Client: The target is an ATP-dependent zinc protease from Pseudomonadota.

Target sequence: MKNLQRQKPKPRERQIIGWREMVGLPELGISALRAKIDTGARTSALHAVDLRVFEKDGMHWIEFHVPQPGKPRSERCSARLVDERQIKNTSGVPEDRYVIETLLVFGKRHWHMEVSLADREKMEFDLILGRTAVRRRKLLVDPGKSFLVGPPGGASPDQSDKPDQSDKKADTAIKRPRPRKTSRANHLQTGS

Starting minibinder: MTMEEFLEFLEQEFLVMAKALLAGDTSKHSKSDAIQDYEAMVLNFGEEKISSEVKEYYKKLQQ

The predicted pose of the binder on its target:
Amino acid sequence: MKNLQRQKPKPRERQIIGWREMVGLPELGISALRAKIDTGARTSALHAVDLRVFEKDGMHWIEFHVPQPGKPRSERCSARLVDERQIKNTSGVPEDRYVIETLLVFGKRHWHMEVSLADREKMEFDLILGRTAVRRRKLLVDPGKSFLVGPPGGASPDQSDKPDQSDKKADTAIKRPRPRKTSRANHLQTGS
Amino acid sequence: MTMEEFLEFLEQEFLVMAKALLAGDTSKHSKSDAIQDYEAMVLNFGEEKISSEVKEYYKKLQQ
């Protein structure tokens, strides 16, 4: 009996997740936070107040407070400011928002994501994860389940989770120029 | 954190929410949100693992 016994790499299987999960934002000092998986949103949003933009080492940064139980208002974090975008608020009205890049811890996986900063004091979720945070991660949302991925993992020396590379641009190929704006928080740092 | 610590964390968040709701504060969470939290804990951990305090507040929310 002949078997084709060249072992193929196993395709990554989709992970079933709940419509809401507990996640970590360790670079912001948040070890655990509820997040809604919001497939209706392109860009993630994080509740933050007292926003201040500054420059450091030739890069734009933003300092802010993330209200959390047990964290005084004087406790501030900072993150790289990667963009300023028009994002629809809960009423569907576009408004300018600052967008940061920060590490997301999602169960035993972690990766950097873009997230906008907004005043969400009256919203049910301080964090929503939009499509850019979760796409190409082999995730499937079960709308009837919650907290399936377990607690956010601790800091790990393991590599960041890589997105599905089917859409990655070649470094040496010029395919289609991206529209560029005068904003100097341009997209040279990562392909999102 | 361990799975036991994770359950304790979820239970504490439920209790904060339930106490606020019973005091009439619906500004951040609804009763439905608290019920969904409880049901998620039961589904993920089993009802026998849920503390009696959490079960008592769940019962109060349903009245």

Consultant: Every structure and outcome here is predicted, and none rests on a measurement.

Client: What do F6A and A40S do to the starting binder?

Consultant: Together they are expected to hurt. Phe6, in helix 1, lies against the target's Met22, Phe147, Gly150 and Pro151, while Ala40, in helix 2, meets Phe147. The mutant cannot be placed reliably. Lost nonpolar contact is a plausible cause, though neither mutation can be blamed alone.

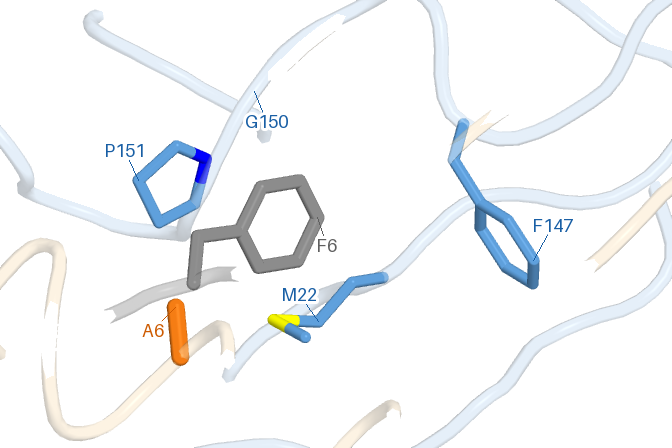
F6A, with the old side chain gray, the new one orange, and target Met22, Phe147, Gly150 and Pro151 blue. Throughout, dashed lines are the polar contacts of just the one model drawn; only those that persist from model to model count as bonds in the text.

Client: And F6Q by itself?

Consultant: It should make little difference, so the starting design remains the current lead. Glutamine loses target Phe147 but still reaches Met22, Gly150 and Pro151. New contacts from the binder's Met1 and Met3 may compensate.

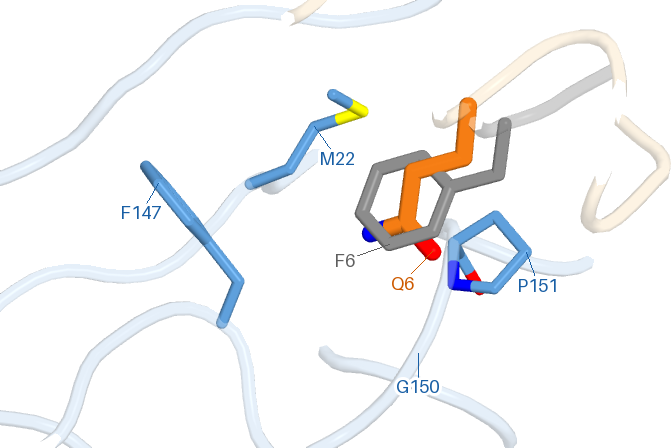
F6Q beside target Met22, Phe147, Gly150 and Pro151.

Client: How about D37F with Q62L?

Consultant: This pair is expected to help, and both mutations are kept. In helix 2, Asp37 forms salt bridges with target Arg20 and Arg34; Phe37 instead rests against Arg20 and Phe147. That patch may prefer a ring covering it to a charge pairing with it. Position 62, in helix 3, makes no lasting target contact either way, but this design cannot separate the mutations.

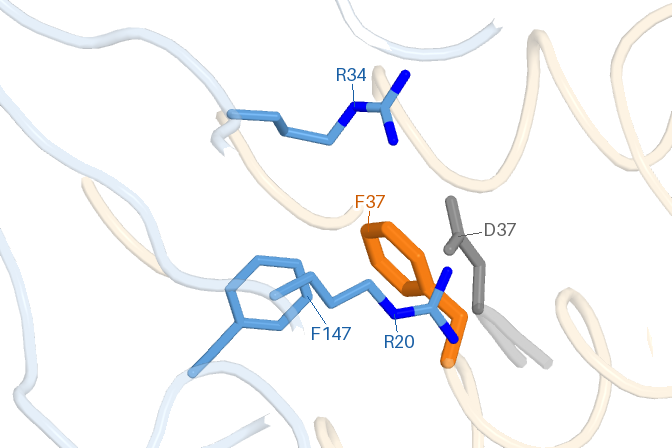
D37F with target Arg20, Arg34 and Phe147.

Client: What about adding F9M and H29Y?

Consultant: They are expected to help greatly, making this design the current lead. Met9, in helix 1, touches target Met22 and Ala32 as phenylalanine does. In the binder's loop, Tyr29 stays against target Glu124 but lacks histidine's hydrogen bond to it. These contacts don't explain so large a gain.

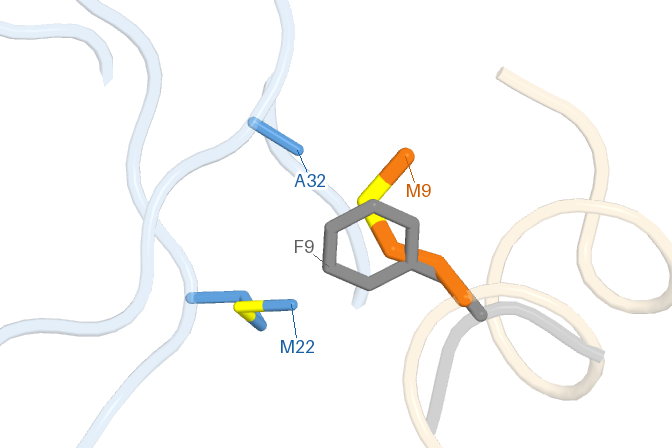
F9M next to target Met22 and Ala32.

Client: What happens with the reversal F37D?

Consultant: Expect it to hurt badly; Phe37 stays. Aspartate recovers the salt bridges to target Arg20 and Arg34 but gives up the ring's packing against Arg20 and Phe147. This isolates position 37 and suggests that packing is worth more here, perhaps because charged groups must shed water to pair.

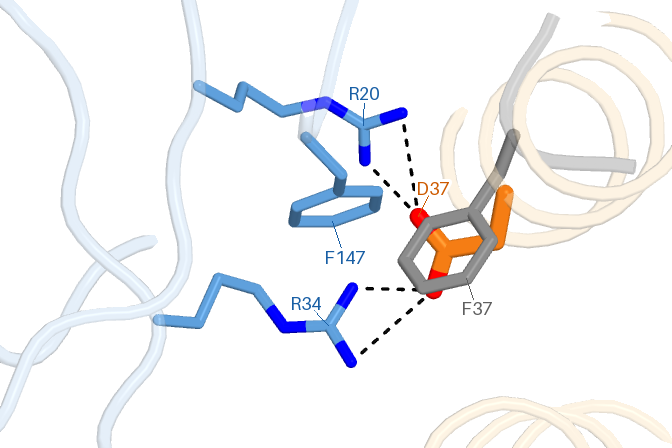
F37D among target Arg20, Arg34 and Phe147.

Client: And F45A, also in helix 2?

Consultant: That is expected to help, and it joins the current lead. Neither side chain has a steady target contact, so the effect may be indirect. The binder's Phe6 gains target Phe147, its Met1 reaches target Ala32, and its Asp33 pairs with target Arg20. Meanwhile, binder Phe6 and Met9 lose target Met22, and Met9 also loses Ala32.

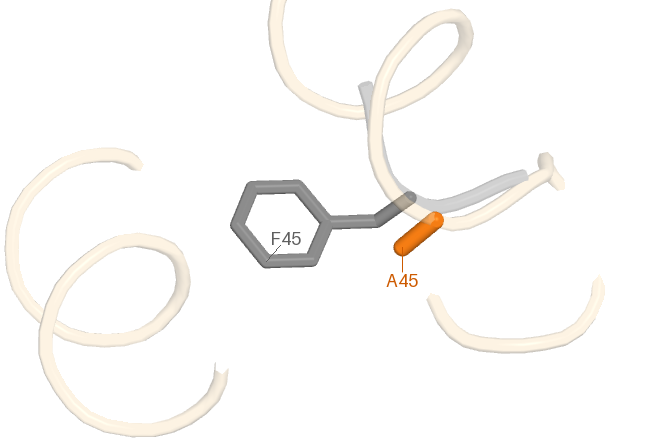
F45A, with the old binder laid onto the new pose and no target residue near enough to draw.

Client: What does N44H do?

Consultant: It is also expected to help, so His44 is carried forward. Both residues hydrogen-bond from helix 2 to the backbone of target Phe147. Elsewhere, binder Phe6 regains target Met22, while binder Ala40 eases off Phe147. The contacts offer no clear reason for the improvement.

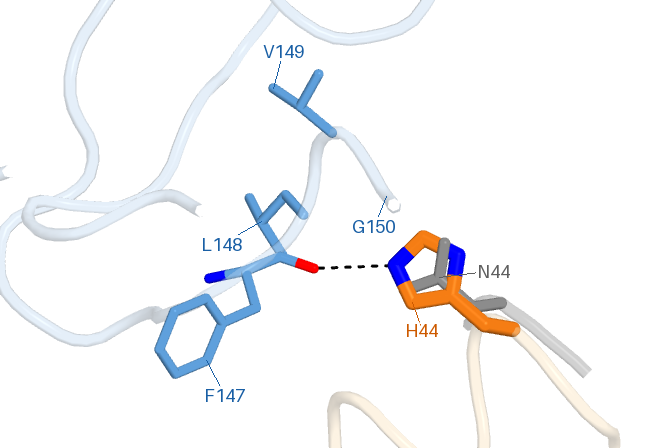
N44H alongside target Phe147, Leu148, Val149 and Gly150.

Client: How does a design with L10R and E13Q fare?

Consultant: These helix 1 mutations are expected to hurt severely. In the current lead, Leu10 sits against target Phe147 and Glu13 forms a salt bridge with target Arg34. No dependable arrangement emerges for the mutant. It puts a charge at a nonpolar contact and removes one from an ion pair, and either could be responsible.

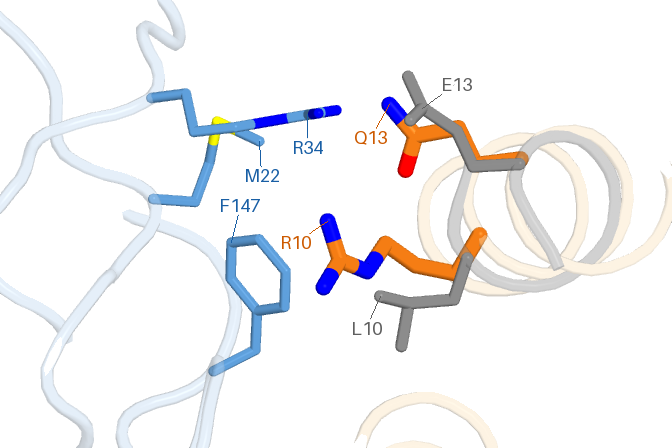
L10R and E13Q laid onto the earlier design's pose, with target Met22, Arg34 and Phe147.

Client: And M9T with A40E?

Consultant: They are expected to hurt a great deal. Thr9 only grazes target Met22, where methionine makes proper contact. Glu40 presses against target Ser146 and Phe147, which alanine just brushes. The binder shifts, losing links to target Phe147, Arg20 and Trp19 from its Phe6, Asp33 and Gln36. A larger, charged residue may fit poorly at 40, though the shorter Thr9 could also matter.

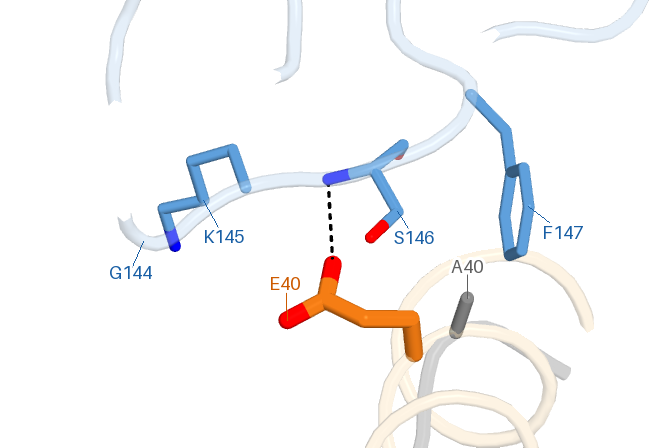
A40E near target Gly144 through Phe147, with the old binder laid onto the new pose.

Client: What about Q36R?

Consultant: Arginine is expected to hurt considerably. Gln36, in helix 2, hydrogen-bonds to target Trp19 and Ser146 and nestles against Gly144 and Lys145. Arg36 trades this for a bond to the Gly144 backbone and brings its positive charge near Lys145, which probably repels it.

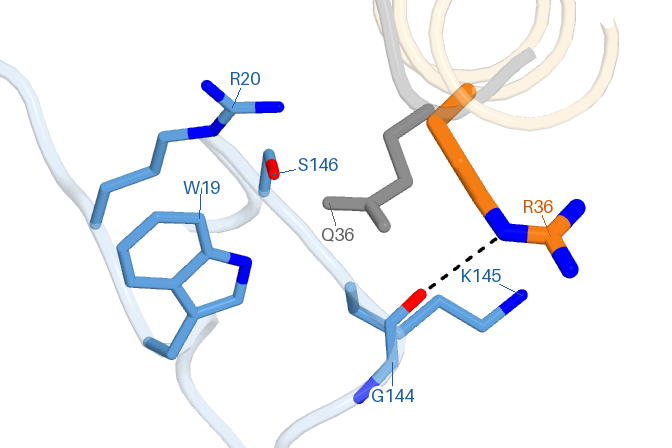
Q36R with target Trp19, Gly144, Lys145 and Ser146.

Client: And D33E with Q36I?

Consultant: This combination is expected to hurt sharply. Glu33 preserves the salt bridge from helix 2 to target Arg20. Ile36 touches target Ser146, but its side chain cannot hydrogen-bond there or to Trp19. That makes Q36I the likelier cause, without clearing D33E.

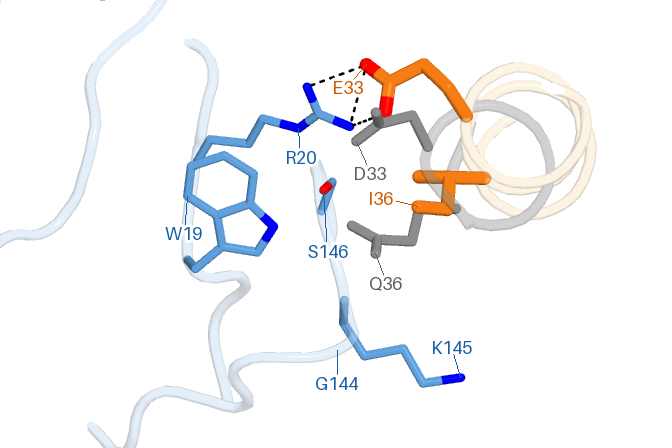
Q36I and D33E near target Trp19, Arg20 and Ser146.

Client: How does Q36H compare with the current lead?

Consultant: It too is expected to hurt badly. Histidine hydrogen-bonds to target Ser146 and the Gly144 backbone, but loses glutamine's contacts with Trp19 and Lys145. Polarity alone seems insufficient; reach and geometry probably count.

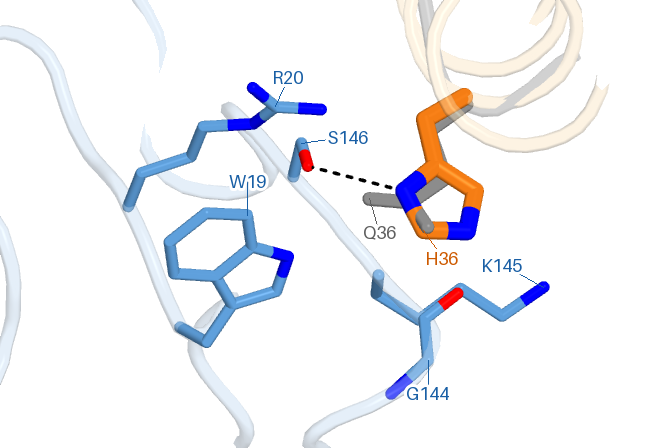
Q36H beside target Trp19, Gly144, Lys145 and Ser146.

Client: What of Q36D with F37V?

Consultant: The pair is expected to hurt. Asp36 retains the hydrogen bonds to target Trp19 and Ser146 but not the packing against Gly144 and Lys145. Val37 still meets target Phe147, with a smaller side chain, and binder Asp33 loses its salt bridge to target Arg20. Any of these could contribute.

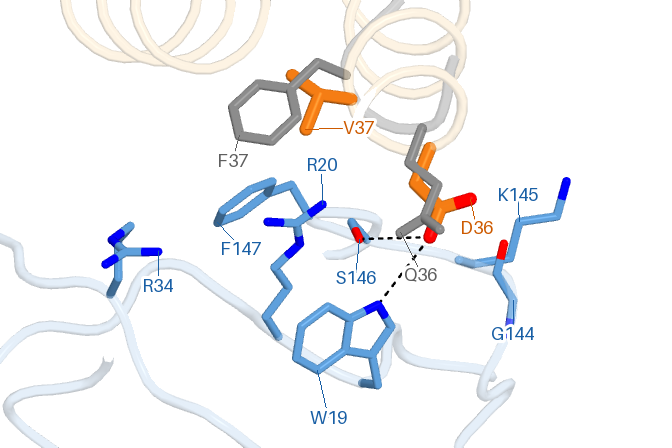
Q36D and F37V with target Trp19, Arg20, Ser146 and Phe147.

Client: And L43Y?

Consultant: No real change is expected, so Leu43 stays. Either residue leans from helix 2 onto target Leu148, which apparently tolerates both shapes. Binder His44 also picks up Leu148, without evident benefit.

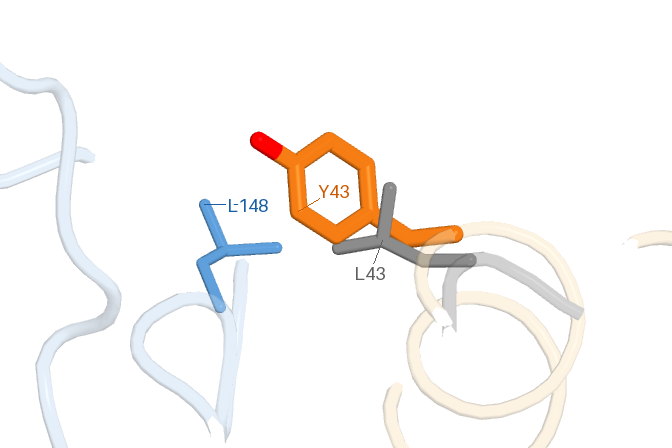
L43Y next to target Leu148.

Client: What does Q36D do alone?

Consultant: It is expected to hurt even with Phe37 in place. Asp36 now forms a salt bridge with target Arg20 and holds on to Ser146, but loses Trp19, Gly144 and Lys145. The new ion pair seemingly cannot replace glutamine's fit.

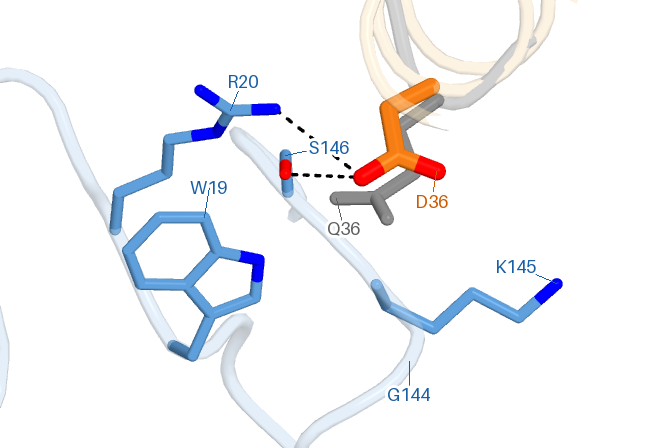
Q36D with target Trp19, Arg20, Gly144, Lys145 and Ser146.

Client: Which design is best overall?

Consultant: The one carrying F9M, H29Y, D37F, N44H, F45A and Q62L. It is predicted to be far better than the start, with a confidently modelled interface.

Its sequence: MTMEEFLEMLEQEFLVMAKALLAGDTSKYSKSDAIQFYEAMVLHAGEEKISSEVKEYYKKLLQ

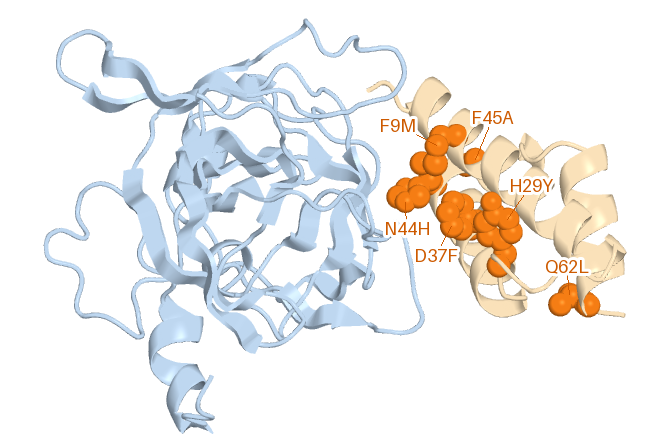
The final complex, with the target pale blue, the binder pale orange and side chains that differ from the start as orange spheres.

Client: So what does this target want from a binder?

Consultant: The predictions favor nonpolar cover for target Phe147, supplied by the binder's Phe6, Leu10 and Phe37. At 37, a ring does far better than aspartate despite the lost salt bridges. Around this core, binder Met1, Met3 and Phe6 meet target Pro151, Met9 meets target Met22, and leucine or tyrosine at 43 meets target Leu148.

Among polar residues, they favor glutamine at 36, which combines hydrogen bonds to target Trp19 and Ser146 with packing against Gly144 and Lys145, as no replacement tried does. They also prefer histidine at 44, bonded to the target backbone, and alanine over phenylalanine at 45. Binder Glu13, Asp33 and Glu39 pair with target Arg34, Arg20 and Lys145, though their individual worth is untested.

The predictions argue against aspartate at 37 and arginine, histidine or aspartate at 36. As pairs, they also disfavor F6A with A40S, L10R with E13Q, M9T with A40E, and D33E with Q36I.